The starting design is a 78-residue minibinder whose three helices meet a helix-turn-helix transcriptional regulator from the Terrabacteria group.

Target sequence: MKKQDCEKAGVFGMCPFVTAQHLLSGKWAILILQKLADGPKRFGALQRQIDITQATLSNQLKHLEGEGLIHREVFAEVPPRVEYSLTPIGEAFRPVLESIETWGNAYIAYLKEKTAH

Starting binder sequence: PTKKEQAREHLIRAYYEFKELSKKYHNEEAANDIIPALARGNDFLDDRKEGDPDSDIDNYFKDFDREYDELIAELKAQ

Modelled complex:
């Protein structure tokens, strides 16, 4: 870890943890990225898989696209078809998703032991 | 035509109508703002299962028409 970069007051683009926290902020970003790791998806598929309102998903997709993590492909049909996918830097998030799953499963086991009594 | 076919035609008409209105209101930069809504409507129709009631289409398109009206209002406001 580069402690000097995080000691610069957690500036976006300088501290990797602040940068990641900004990009993954909110309730939905990790879930959206996790679903897109399976391949391109249409809006409806994402919405059904995440249990999220249309307005919230639309805003989250705009945010992730604006940050360069996902790509929106418009296919020239009438009416147009749209698919969302990970960009190359979004694809680089896969090892993070794997680590989150590993740690998340450990925490879930901790929760089950905590409530078993 | 089936309710599903009528609904798809509705999306097609909305696509062309919105393009013409964007020209009318001198806001062609916004002409593509309707595309996500059209794509969602098309996805809804494509994802329907055998046995799904036609009333679901009617209910979905009430929401679509409301979103369309909001897009038109934004188009006019520039």
């Amino acid at each position: 870890m580069k402690k000097q970069d995080c000691e610069k007051a957690g500036v976006f683009g300088m501290c990797p943890f602040v940068t990641a926290q900004h990009l993954l902020s909110g309730k939905w970003a990790i879930l959206i990225l996790q679903k897109l790791a399976d391949g391109p998806k249409r809006f409806g598929a994402l919405q059904r898989q995440i249990d999220i309102t249309q307005a919230t998903l639309s805003n989250q997709l705009k945010h992730l696209e604006g940050e360069g993590l996902i790509h929106r492909e418009v296919f020239a049909e009438v009416p147009p078809r749209v698919e969302y996918s990970l960009t190359p830097i979004g694809e680089a998030f896969r090892p993070v998703l794997e680590s989150i799953e590993t740690w998340g499963n450990a925490y879930i086991a901790y929760l089950k032991e905590k409530t078993a009594h | 035509p089936t309710k599903k076919e009528q609904a798809r035609e509705h999306l097609i008409r909305a696509y062309y109508e919105f393009k013409e209105l964007s020209k009318k209101y001198h806001n062609e930069e916004a002409a593509n703002d309707i595309i996500p809504a059209l794509a969602r409507g098309n996805d809804f129709l494509d994802d329907r299962k055998e046995g799904d009631p036609d009333s679901d289409i009617d209910n979905y398109f009430k929401d679509f028409d409301r979103e369309y009206d909001e897009l038109i209002a934004e188009l006019k406001a520039q």

The binder's first two helices cradle a target loop made of Val78, Pro79 and Pro80. Helix 1 supplies Leu11, Ile12, Tyr15 and Tyr16, and helix 2 supplies Ile35, Leu38 and Asn42. Nearby, binder Ala39 rests on target Arg81 and Val82, and binder Arg40 lies against target Phe43 and Gln54. The binder's Asp43 and Asp46 form salt bridges with target Arg42, and its Asp47 pairs with target Arg48. From helix 3, Glu67 hydrogen-bonds to target Gln54.

Every structure and binding outcome here is a computer prediction, not a measurement. Each trial makes one mutation in the parent, meaning the best design so far.

Q: What is the expected effect on binding of tyrosine in place of Leu38?

A: Binding is likely impaired relative to the parent. Leu38 sits on helix 2 against target Pro80. The variant has no reliable bound structure, so its contacts are unknown, but a larger, stiffer side chain may not fit beside the loop. Leucine stays.

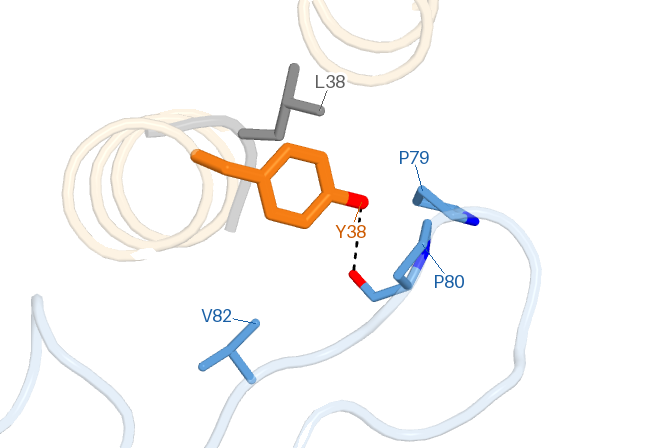
Tyrosine (orange) in place of binder Leu38 (gray), with target Pro79, Pro80 and Val82 in blue. The close-ups each come from a single predicted structure, whose polar contacts are dashed; the discussion ignores those that don't recur across predictions.

Q: How would arginine in place of Tyr16 change the binder's engagement with the target?

A: It is predicted to strengthen engagement greatly, and this variant becomes the parent. Tyr16 on helix 1 leans on target Val78, whereas arginine makes no lasting contact with the target. Two links appear on helix 2: a backbone hydrogen bond between binder Asn32 and target Arg72, and a salt bridge between binder Asp33 and target Lys62. The benefit therefore looks indirect, perhaps coming from a change in how the binder settles.

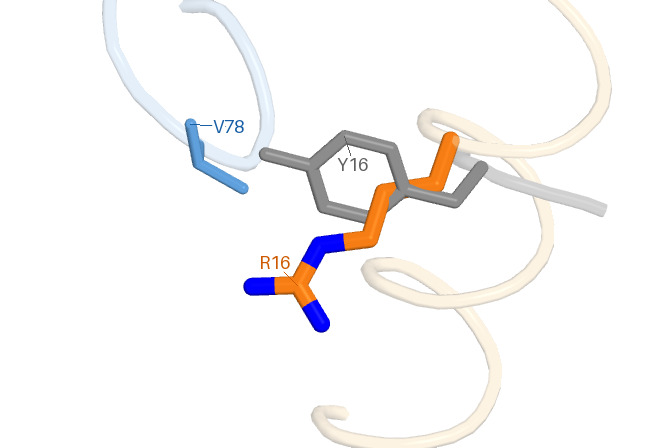
Arginine in place of binder Tyr16, with target Val78.

Q: Does a variant with glutamate in place of Asp43 retain, exceed or fall short of the parent's binding?

A: Its computed binding exceeds the parent's, and the mutation is carried forward. Both acids lie against target Arg42 and form a salt bridge with it. Glutamate, one carbon longer, also hydrogen-bonds to the backbone of target Gly44 and Ala45. These sit near the start of a helix, where exposed backbone NH groups often welcome a carboxylate, so the extra reach plausibly explains the gain.

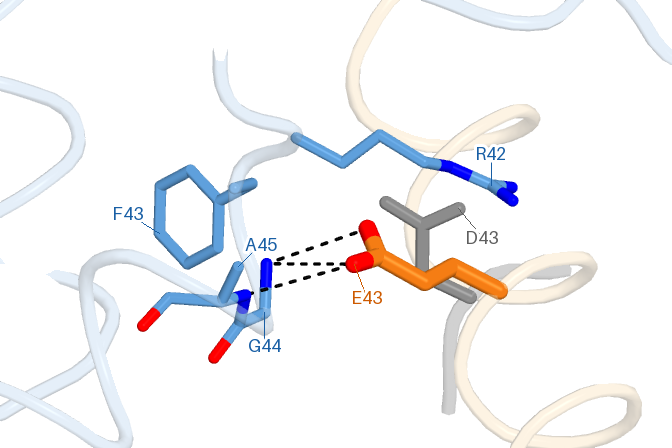
Glutamate in place of binder Asp43, with target Arg42, Phe43, Gly44 and Ala45.

Q: Is glycine in place of Asp63 expected to increase affinity?

A: No, a large decrease is expected, and aspartate stays. Neither residue keeps contact with the target from this spot on helix 3. Yet the binder loses the links from its Tyr15, Asn32 and Asp33 to target Val78, Arg72 and Lys62, respectively, while its Leu11 gains contact with target Pro79. Glycine tends to destabilise helices, so it may loosen the fold that supports the interface.

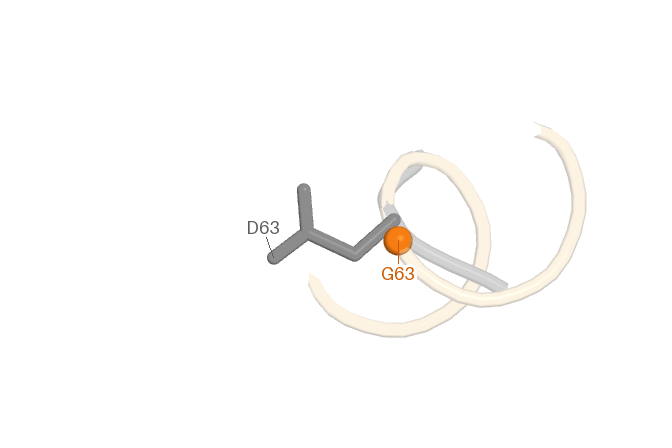
Glycine in place of binder Asp63, with no target residue near enough to draw.

Q: How does tyrosine in place of Asn32 alter the way the binder recognises the target?

A: Predicted recognition worsens, so the parent stands. On helix 2, tyrosine preserves the backbone hydrogen bond to target Arg72, lies against target Lys62, Glu65 and Arg72, and hydrogen-bonds to that same Glu65. Binder Glu29 also gains a salt bridge to target Lys62. These contacts do not explain the decline, a reminder that a busier interface need not be a better one.

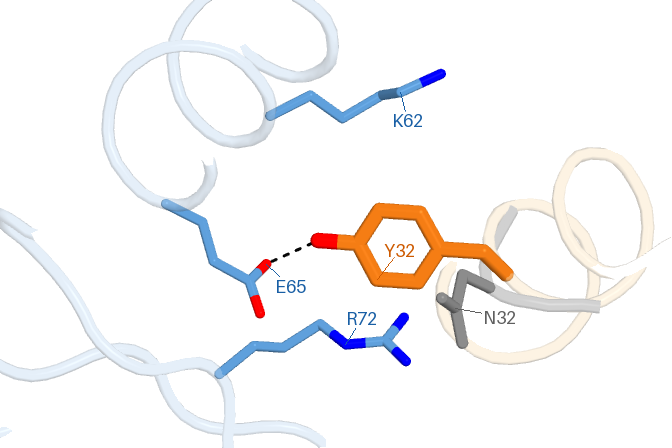
Tyrosine in place of binder Asn32, with target Lys62, Glu65 and Arg72.

Q: What binding outcome is expected with proline in place of Glu43?

A: Binding is likely to be severely impaired, and glutamate stays. In the parent, Glu43 engages target Arg42, Gly44 and Ala45, while the variant cannot be placed on the target with any certainty. Proline has neither the charge nor the reach of glutamate, and it may also distort helix 2.

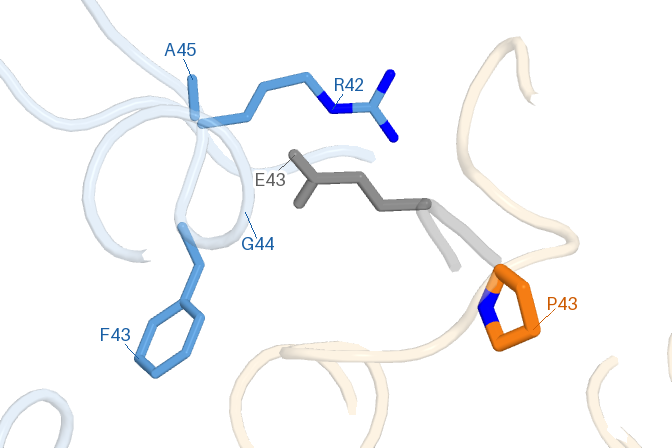
Proline in place of binder Glu43, overlaid on the parent's pose, with target Arg42, Phe43, Gly44 and Ala45.

Q: How would phenylalanine in place of Asn32 change engagement?

A: It sharply weakens modelled engagement, so asparagine is kept. The backbone hydrogen bond to target Arg72 disappears, and phenylalanine finds no stable partner. Since tyrosine keeps that bond and still fares worse than the parent, a bulky aromatic ring may simply suit this charged patch poorly.

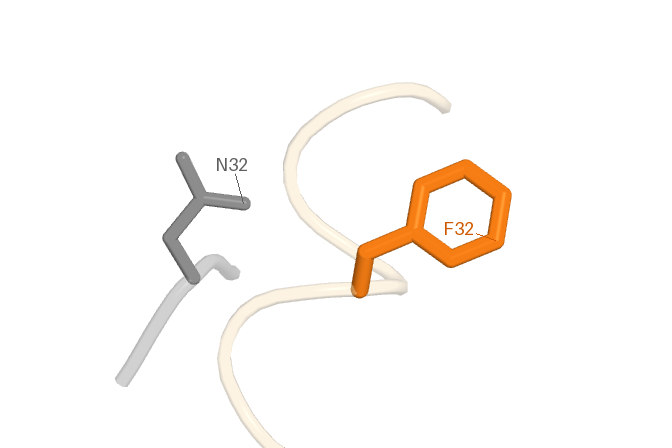
Phenylalanine in place of binder Asn32, with the parent overlaid on the variant's pose and no target residue near enough to draw.

Q: With arginine in place of Asp46, does binding match, exceed or fall short of the parent's?

A: It is predicted to fall short, and aspartate stays. Asp46 on helix 2 forms a salt bridge with target Arg42, and the mutation puts a positive charge beside that arginine instead. Binder Glu43 loses its own bridge to the same residue. Charge repulsion is the likely cause.

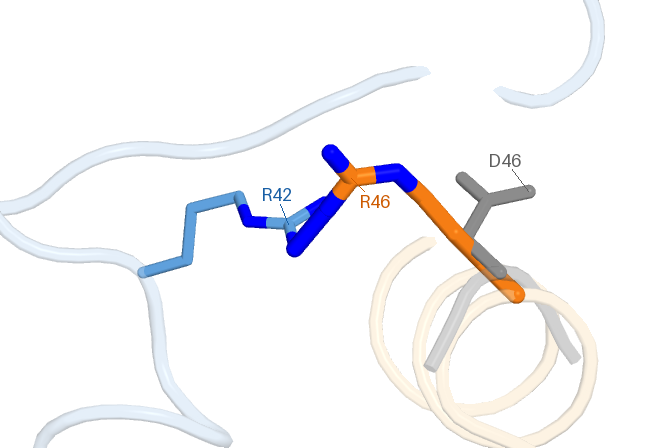
Arginine in place of binder Asp46, with target Arg42.

Q: Is aspartate in place of Pro36 expected to increase affinity?

A: Yes, an increase is expected, and this variant becomes the parent. Pro36 on helix 2 simply rests against target Arg72, whereas aspartate forms a salt bridge with it. Elsewhere, binder Leu11 meets target Pro79, and binder Glu67 hydrogen-bonds to target Gln54. Binder Glu43 settles against target Gly44 but gives up its salt bridge to target Arg42. The new charge pair probably helps, and removing proline may also relax the helix.

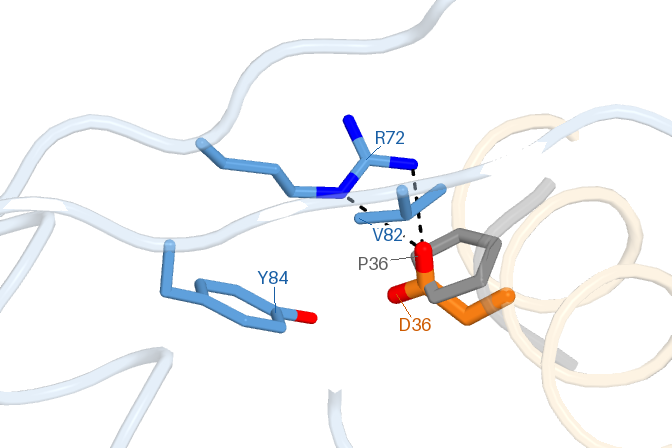
Aspartate in place of binder Pro36, with target Arg72, Val82 and Tyr84.

Q: How does leucine in place of Glu43 alter recognition?

A: Recognition worsens in the prediction, so glutamate remains. In this parent, Glu43 touches target Arg42 and Gly44 and hydrogen-bonds to the backbone of target Phe43, Gly44 and Ala45. Leucine keeps only the contact with target Arg42, which also loses its salt bridge to binder Asp46. Leucine seems to offer nothing in return for the lost bonds.

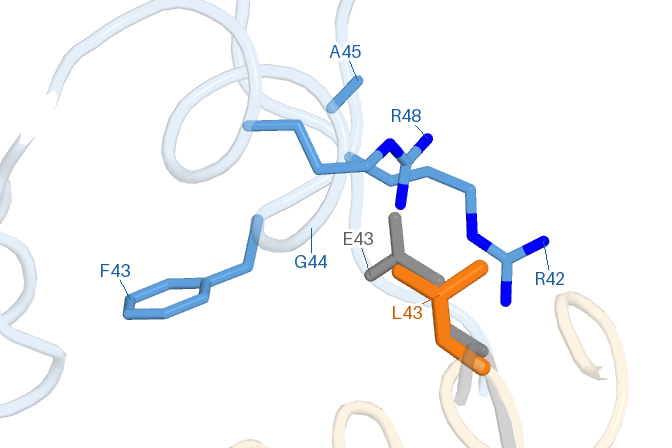
Leucine in place of binder Glu43, with target Arg42, Phe43, Gly44, Ala45 and Arg48.

Q: What is the expected result of proline in place of Leu38?

A: Binding is likely impaired, and leucine is kept. Where leucine sits against target Pro80, proline only grazes target Pro79. Binder Ala39 trades target Arg81 for Pro80, while binder Leu11 and Arg40 lose touch with target Pro79 and Gln54, respectively. Proline may bend helix 2, and together with the tyrosine result this suggests that leucine's shape matters here.

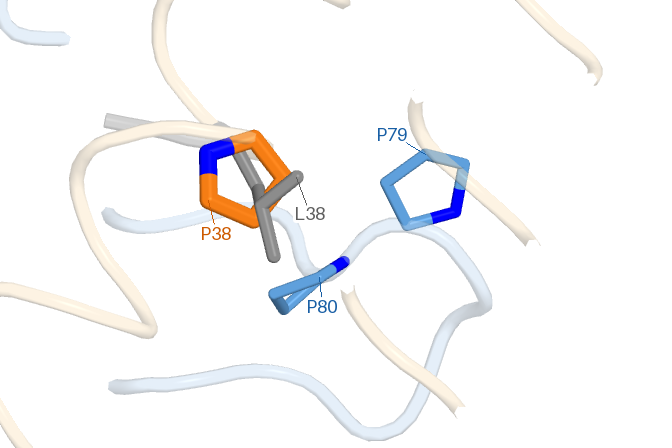
Proline in place of binder Leu38, with target Pro79 and Pro80.

Q: How would phenylalanine in place of Ile12 change engagement?

A: It leaves predicted engagement about the same, and the parent stands. Ile12 on helix 1 touches target Val78 and Pro79, while phenylalanine touches only the valine. Binder Leu11 and Leu38 also lose their contacts with target Pro79 and Pro80, respectively. The packing around this loop apparently tolerates some rearrangement.

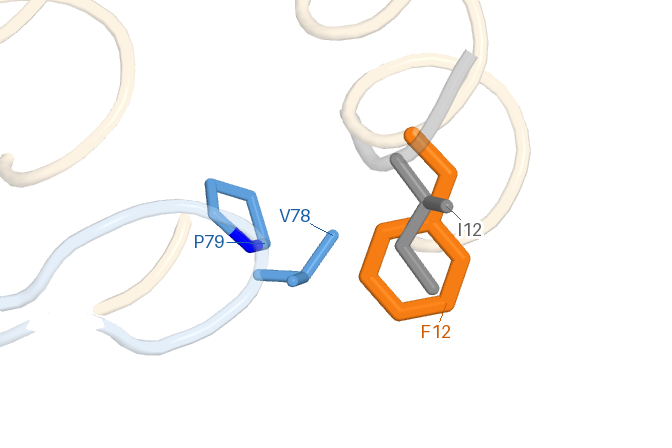
Phenylalanine in place of binder Ile12, with target Val78 and Pro79.

Q: Does a variant with lysine in place of Glu43 retain, exceed or fall short of the parent's binding?

A: Its computed binding falls far short, so glutamate stays. Lysine still lies against target Arg42, but it loses the hydrogen bonds to the target backbone and brings a positive charge close to target Arg42 and Arg48. The salt bridge from binder Asp46 to target Arg42 goes too. Repulsion would explain why lysine costs more than leucine.

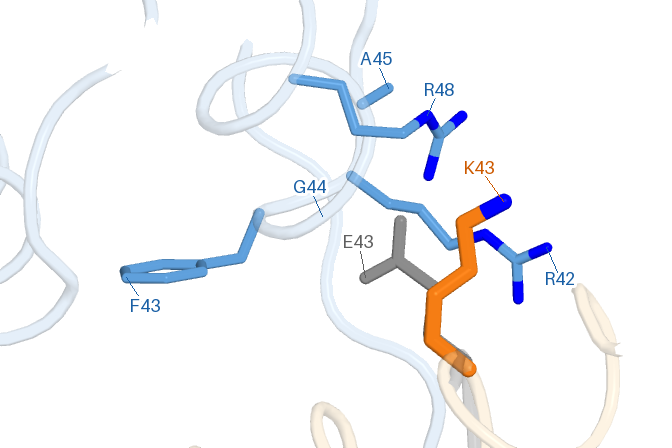
Lysine in place of binder Glu43, with target Arg42, Phe43, Gly44, Ala45 and Arg48.

Q: Is glutamate in place of Ile12 expected to increase affinity?

A: No, little change is expected, and isoleucine is kept. Glutamate maintains the contacts with target Val78 and Pro79, presumably through the nonpolar part of its side chain. Binder Asn42 adds a hydrogen bond to the backbone of target Pro80. Position 12 appears to accept quite different chemistries.

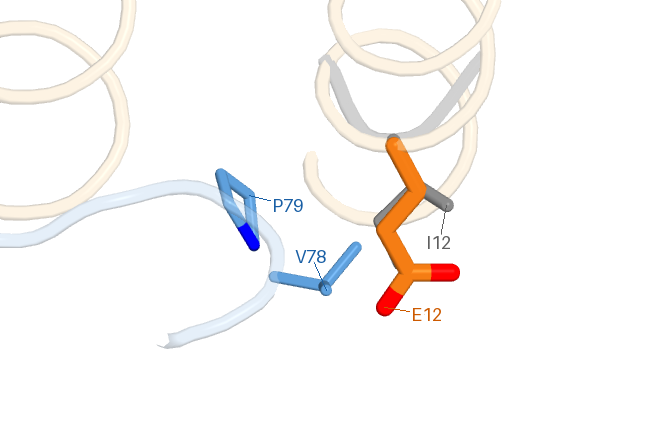
Glutamate in place of binder Ile12, with target Val78 and Pro79.

Q: How does phenylalanine in place of Glu43 alter recognition?

A: Modelled recognition is essentially unchanged, and glutamate remains. The ring cannot make glutamate's hydrogen bonds, but it covers target Arg42, Gly44 and Ala45, and binder Asn42 gains a hydrogen bond to the backbone of target Pro80. Broad packing may make up for the lost bonds. Of the residues tried here, the two that fare best both reach target Gly44 and Ala45.

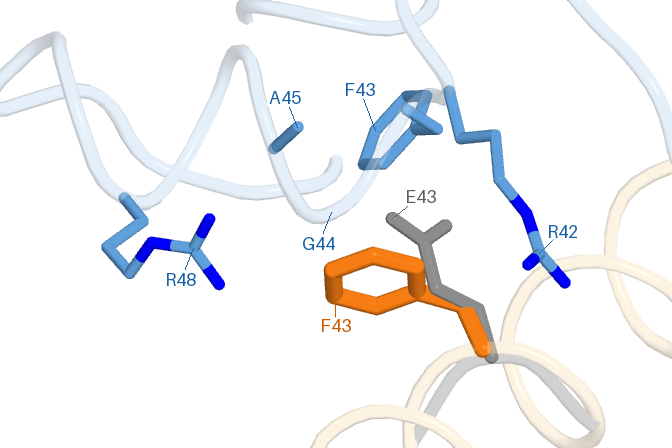
Phenylalanine in place of binder Glu43, with target Arg42, Phe43, Gly44, Ala45 and Arg48.

Q: What is the expected effect of serine in place of Asp47?

A: Binding is likely comparable to that of the parent, which is retained. Asp47 on helix 2 forms a salt bridge with target Arg48, which serine hardly reaches. That bridge seems to contribute little, perhaps because water competes for both charges.

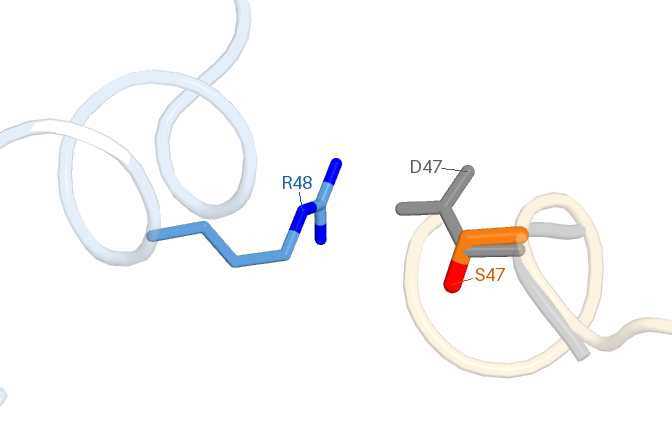
Serine in place of binder Asp47, with target Arg48.

The best design overall carries arginine in place of Tyr16, aspartate in place of Pro36 and glutamate in place of Asp43. It is predicted to bind far better than the starting design, and its interface is modelled with confidence.

Final binder sequence: PTKKEQAREHLIRAYREFKELSKKYHNEEAANDIIDALARGNEFLDDRKEGDPDSDIDNYFKDFDREYDELIAELKAQ

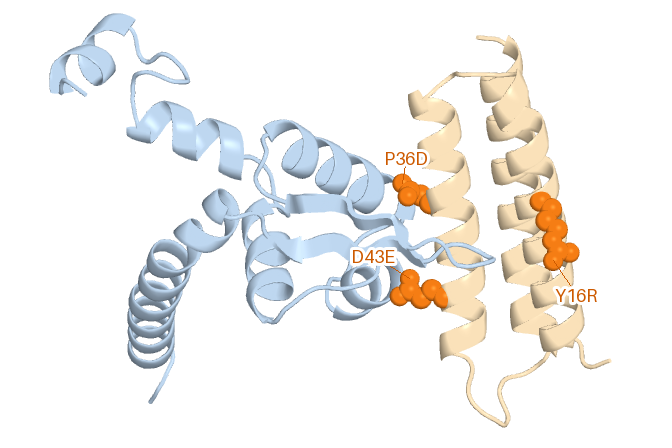
The final complex, with the target in pale blue, the binder in pale orange and binder Arg16, Asp36 and Glu43 as orange spheres.

For this target, the predictions favour a binder that combines nonpolar packing with an acidic helix 2. Binder Leu11, Ile12, Tyr15, Ile35 and Leu38 surround the target loop from Val78 to Pro80. Position 38 prefers leucine to tyrosine or proline, while position 12 is forgiving. At position 16, arginine is strongly favoured over tyrosine, apparently through an indirect effect.

Along helix 2, the favoured residues are aspartate at 36 facing target Arg72, aspartate at 46 facing target Arg42, and a side chain at 43 that reaches target Gly44 and Ala45, either glutamate or phenylalanine. Binder Asp33 pairs with target Lys62, though no trial tests it directly, and the acid at 47 looks dispensable. The predictions argue against positive charges at binder positions 43 and 46, aromatic rings at 32, proline at 38 or 43, and glycine at 63, even though that position makes no steady contact with the target.